The binder covers a face of Aah6, a toxin from the scorpion Androctonus, where a helix lies beside strands bearing tyrosines and a tryptophan, with loops around the edges.

Target sequence: GRDGYVVKNGTNCKYSCEIGSEYEYCGPLCKRKNAKTGYCYAFACWCIDVPDDVKLYGDDGTYCSS

Starting binder, a 94-residue minibinder: GVEVVEYNVRGRIVRAPKKKVDQLREMGLNFEALLKAVEWIQETELSEKRKKKPIRHTIREAAKKALSNKGIDDPKELEEFAEELEKLVLGALN

In silico complex, binder last:
Amino acid sequence: GRDGYVVKNGTNCKYSCEIGSEYEYCGPLCKRKNAKTGYCYAFACWCIDVPDDVKLYGDDGTYCSS
Amino acid sequence: GVEVVEYNVRGRIVRAPKKKVDQLREMGLNFEALLKAVEWIQETELSEKRKKKPIRHTIREAAKKALSNKGIDDPKELEEFAEELEKLVLGALN
Repeated sequence: GRDGYVVKNGTNCKYSCEIGSEYEYCGPLCKRKNAKTGYCYAFACWCIDVPDDVKLYGDDGTYCSS
Repeated sequence: GVEVVEYNVRGRIVRAPKKKVDQLREMGLNFEALLKAVEWIQETELSEKRKKKPIRHTIREAAKKALSNKGIDDPKELEEFAEELEKLVLGALN
């Protein structure tokens, strides 16, 4: 698995977050993407051990459009 | 004695000195949110080596924002404040 920012389905946009929301947001979100866990890092959800077939921010550049 | 504030961090009671927490709140720092963020990383099933950097980074980001609220952007002051904040957070959680 890879560590990184997961992106919203069909986009290159990260999931925004605030410090302190990990239990209720980034952790569950990352687990839904089949990552081991995740936390809020630089105001976006950073996931740990994401499966290789899950797209991460940066795989298709850094421009975010819906 | 020393007056404390209590927080419920995922079902666990965490105590910290009220005077220090009040000082942080006046700088715009949400100490409870920081406690929750660090506790989440501490309890993640990762090696202690893999936890160090995210914990330090989380605390440093909170420290930087608090100093920025006071108009302070000096790197030396940031390092000193981040070290003090780290001691307070880890002391409360341990």

All structures and outcomes here are computed, with each effect judged by comparing predicted interfaces, and none is measured. Each step makes substitutions in the template, the best binder so far.

## Step 1: R50Y

R50Y, in the binder's third helix, scores below the template. R50 forms salt bridges with target D3 and D49, whereas the variant has no reliable predicted pose. A neutral tyrosine cannot pair with these acids as arginine does, which probably explains the drop.

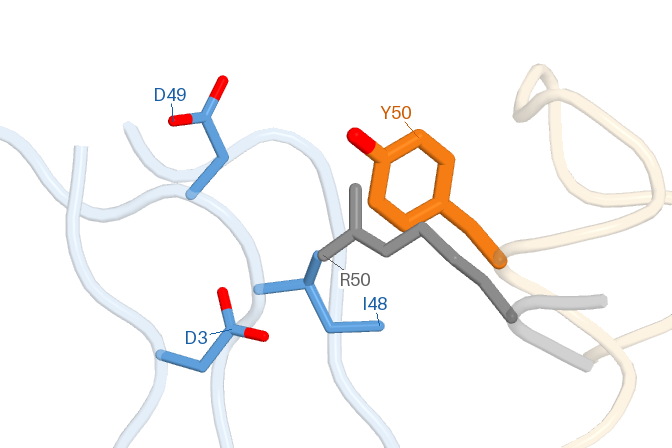
R50Y is shown beside target D3, I48 and D49, with the old side chain gray, the new one orange and target residues blue. Here and below, any dashes link polar atoms that lie close in one sampled model; the text goes by what most predictions agree on, which may be fewer bonds.

## Step 2: W40L and H57L

W40L in the second helix and H57L in the third are together predicted to weaken binding greatly. W40 rests against target E22, Y23 and G27 and hydrogen-bonds to the target's G38 backbone, while H57 lies on target Y41. With two rings replaced by leucines, no dependable pose emerges. Either loss could be responsible.

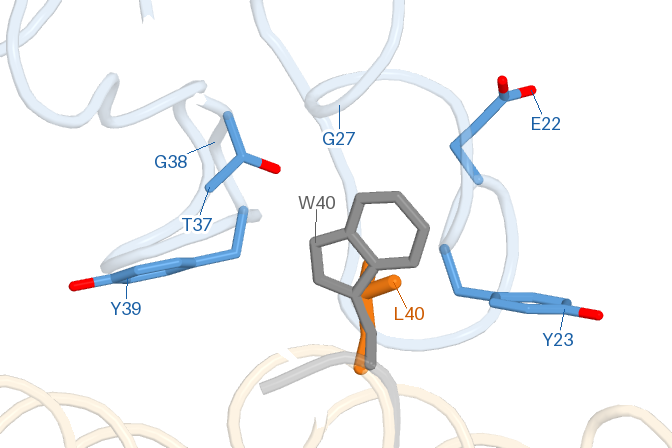
W40L is shown with target E22, Y23, G27 and G38.

## Step 3: T44V

With T44V, in a binder loop, the design scores far below the template. T44 touches target T37, but the variant cannot be placed with confidence. Valine is about the same size, so the missing hydroxyl may matter, although the contacts do not show how.

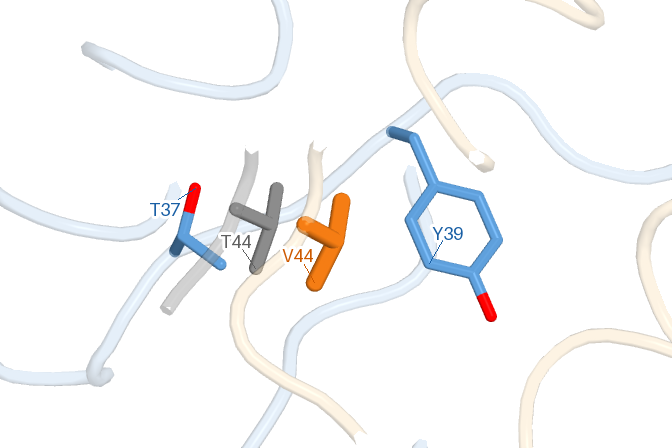
T44V is shown near target T37 and Y39.

## Step 4: P54W and H57L

The third-helix pair P54W and H57L scores below the template. Tryptophan keeps proline's contact with target Y39 and also reaches target W46 and I48. However, L57 only grazes target Y41, and binder I41 loses target Y39. The added bulk may disturb the neighboring fit, though the two substitutions cannot be judged separately.

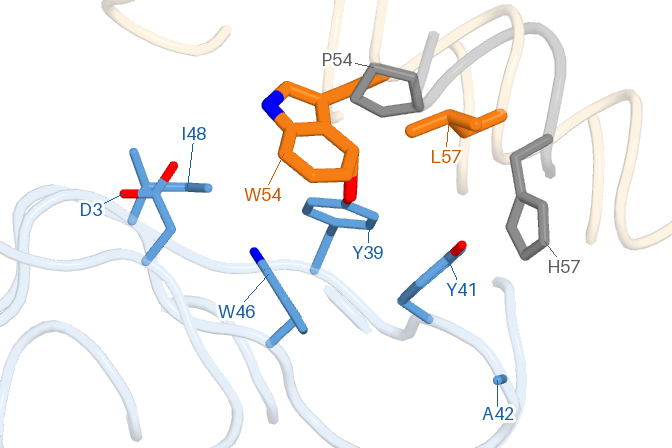
P54W and H57L are shown with target Y39, Y41, W46 and I48.

## Step 5: W40F

W40F is predicted to strengthen binding, and it becomes the template. Phenylalanine stays against target E22 and Y23, giving up the G27 contact and the hydrogen bond to G38. Meanwhile, binder R10 and E39 gain hydrogen bonds to target Y23, and E39 also nestles against it. The smaller ring may let the binder settle better around this target helix.

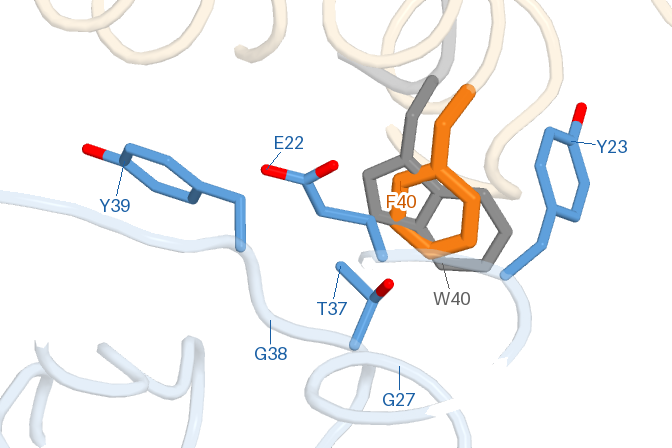
W40F is shown with target E22, Y23, G27 and G38.

## Step 6: T58I

T58I, in the third helix, scores above the template and is carried forward. Threonine only brushes target I19 and Y39, whereas isoleucine sits firmly against Y39. Binder A33 and L34 also come to rest on target I19, although binder R10 and E39 lose their new contacts with target Y23. Better nonpolar packing seems to outweigh those losses.

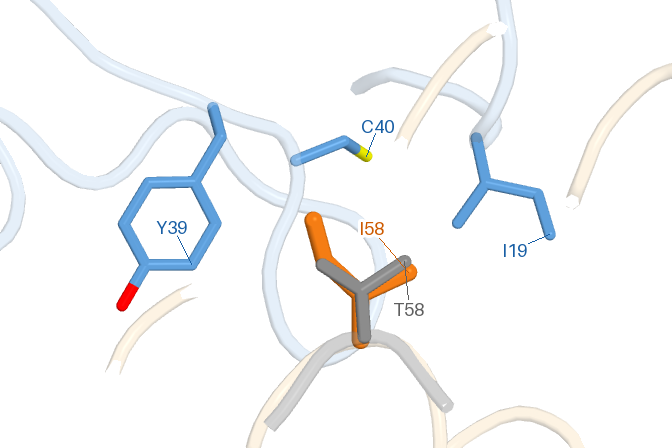
T58I is shown beside target I19 and Y39.

## Step 7: A33E

Substituting A33E in the second helix is predicted to weaken binding sharply. Glutamate keeps alanine's contact with target I19 and adds G20, but binder L34 no longer reaches I19. A long, charged side chain probably suits this nonpolar spot poorly.

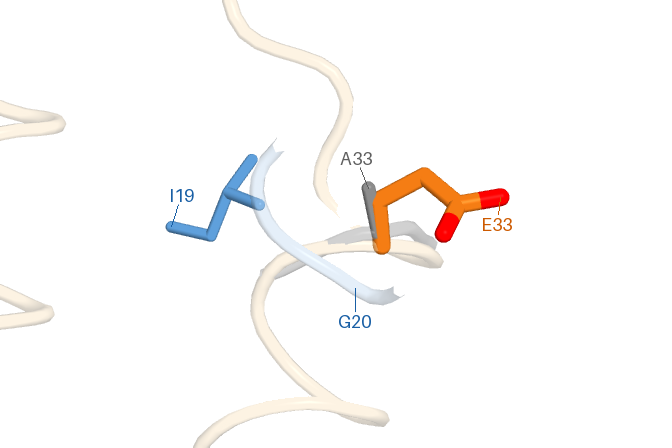
A33E is shown with target I19 and G20.

## Step 8: K36P and A37Q

Together, K36P and A37Q in the second helix score far below the template. Binder K36 lies against target G20, and A37 skims target I19, G20 and E22. The variant has no trustworthy pose. Proline could disrupt the helix, and glutamine could crowd the space that alanine occupies.

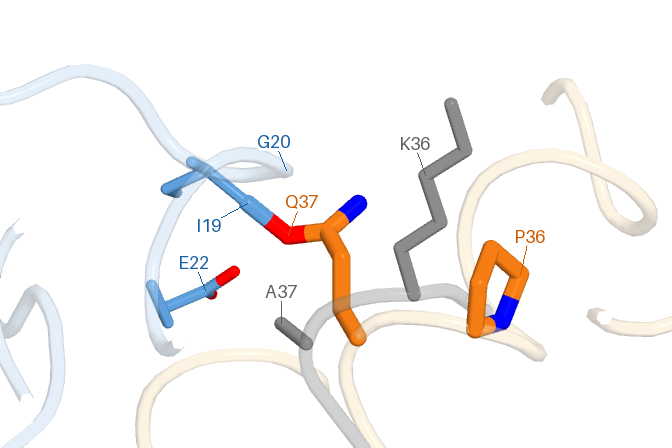
K36P and A37Q are shown near target I19, G20 and E22.

## Step 9: A33T

A33T lands far below the template. Threonine still meets target I19, and binder T44 gains contact with target T37, but binder L34 loses I19 and binder K65 loses target F43. Both replacements for A33 cost the L34 contact, suggesting that a larger, more polar side chain here unsettles the packing next door.

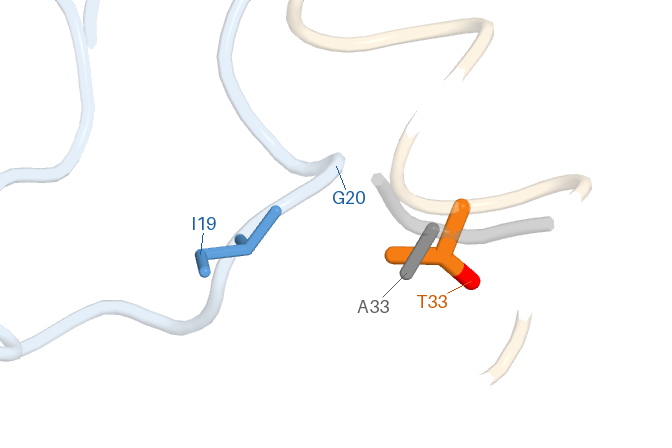
A33T is shown beside target I19 and G20.

## Step 10: E45R and P54K

E45R in a loop, combined with P54K, is predicted to weaken binding substantially. Binder E45 has only a glancing contact with target K36, while P54 rests on target Y39. The variant's placement is uncertain. Arginine might repel the target lysine, or the new lysine might suit the aromatic surface less well than proline.

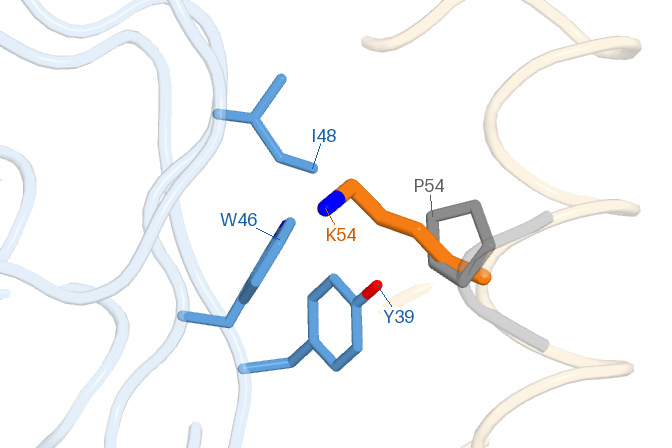
P54K is laid onto the earlier design's pose, with target Y39, W46 and I48.

## Step 11: F40M

The F40M variant scores far below the template. In this template F40 covers target E22, Y23 and G27, but methionine yields no convincing pose. Both side chains are hydrophobic, so the site appears to favor a flat, rigid ring over a flexible chain.

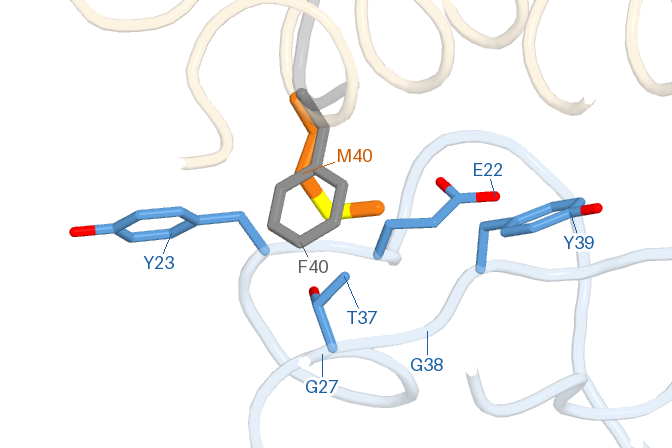
F40M is laid onto the earlier design's pose, with target E22, Y23 and G27.

## Step 12: L34D

L34D, in the second helix, is predicted to weaken binding greatly. Leucine makes a nonpolar contact with target I19, and with aspartate the complex is no longer modelled reliably. Placing a carboxylate against isoleucine probably means shedding water without gaining a polar partner.

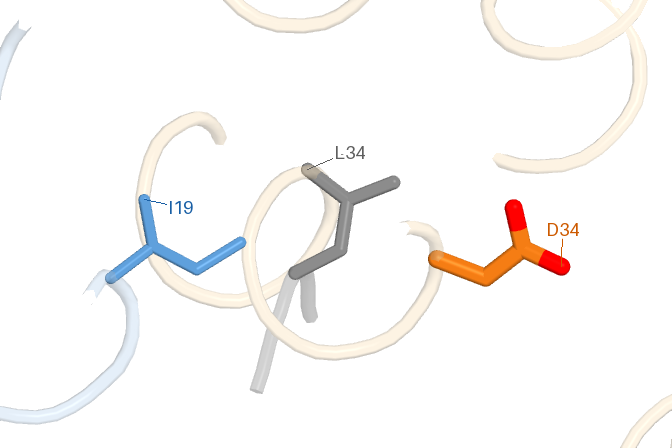
L34D is laid onto the earlier design's pose, beside target I19.

## Step 13: H57R and K65R

H57R and K65R, both in the third helix, score above the template, and both are kept. R57 retains histidine's hydrogen bond to target Y39 and its contact with Y41, and trades packing against Y39 for packing against W46. R65 lies on target F43, as lysine did. Binder R10 and E39 recover their hydrogen bonds to target Y23, while binder E61 loses target Y41.

Arginine's flat, charged end suits aromatic rings, which may explain the gain, but neither substitution can be credited alone.

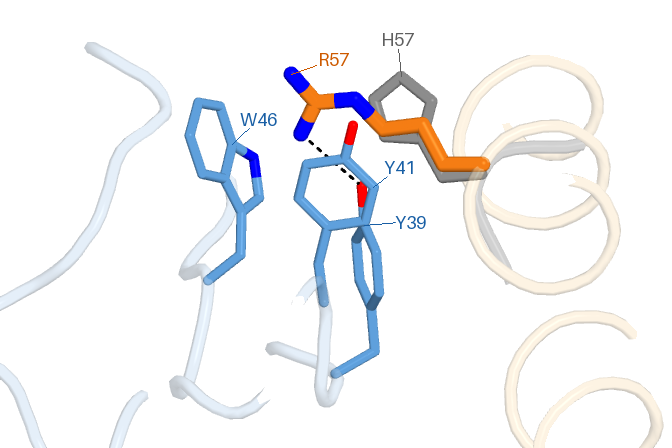
H57R is shown with target Y39, Y41 and W46.

## Step 14: A37N and P54L

The combination of A37N and P54L scores far below the template. A37 sits at the fringe of target I19, G20 and E22, and P54 meets target Y39. No reliable pose remains with the larger replacements. Crowding at either site is plausible but unresolved.

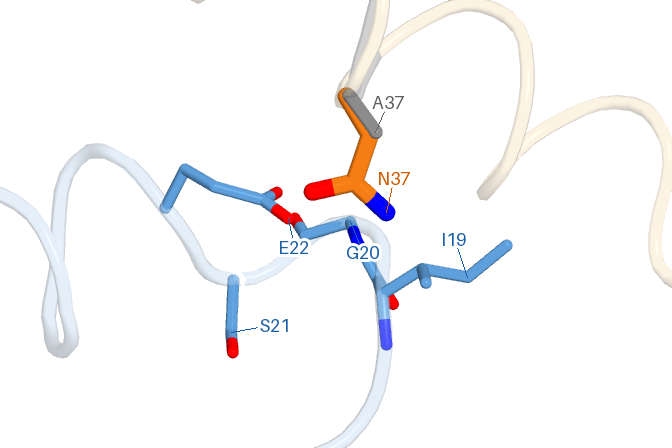
A37N is laid onto the earlier design's pose, with target I19, G20 and E22.

## Step 15: L34E and P54V

L34E with P54V is predicted to weaken binding markedly. Glutamate hardly reaches target I19, where leucine sat, and binder E61 loses target A42. Valine preserves the contact with target Y39. The result with L34D makes the acid a likely cause, although valine may contribute.

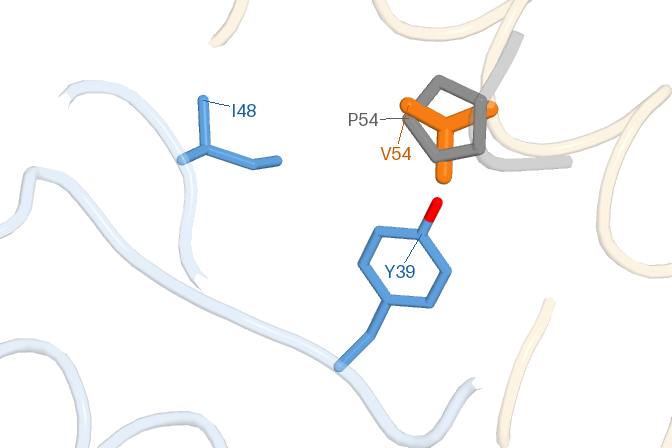
P54V is shown beside target Y39 and I48.

## Step 16: F40Y

F40Y scores about level with the template, which stays unchanged. Tyrosine keeps the contacts with target E22 and Y23, adds G27 and hydrogen-bonds to target T37. Binder R10 and E39, however, lose their hydrogen bonds to target Y23. These gains and losses may roughly cancel.

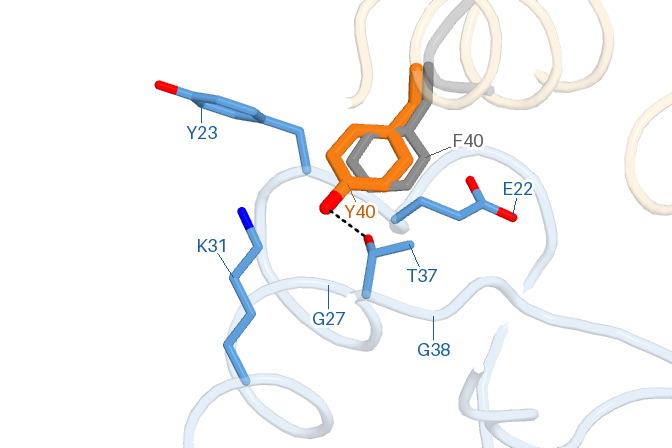
F40Y is shown with target E22, Y23, G27 and T37.

## What the predictions favor

The best design overall carries W40F, T58I, H57R and K65R. It scores far above the starting binder, and its interface is predicted with confidence.

Final binder: GVEVVEYNVRGRIVRAPKKKVDQLREMGLNFEALLKAVEFIQETELSEKRKKKPIRRIIREAAKRALSNKGIDDPKELEEFAEELEKLVLGALN

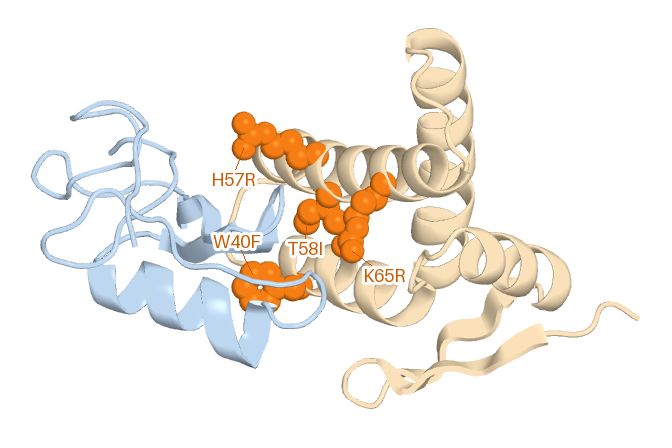
The final complex shows the target in pale blue and the binder in pale orange, with side chains that differ from the start as orange spheres.

Against the target's helix, the predictions favor phenylalanine or tyrosine at binder position 40, covering target E22 and Y23, with binder R10 and E39 offering hydrogen bonds to Y23. Target I19 suits the nonpolar pairing of binder A33 and L34.

On the aromatic face, the modelled interface surrounds target Y39 with binder I41, P54 and I58. Binder arginines 57 and 65 are favored as a pair, the first against target Y39, Y41 and W46 and the second against F43. Binder R50 supplies a positive charge for target D49.

The predictions argue against acids at binder positions 33 and 34, threonine at 33, methionine at 40, valine at 44 and tyrosine at 50. Changes at 36, 37, 45 and 54 also fare poorly, but they occur only in pairs, so the case for keeping those residues is less certain.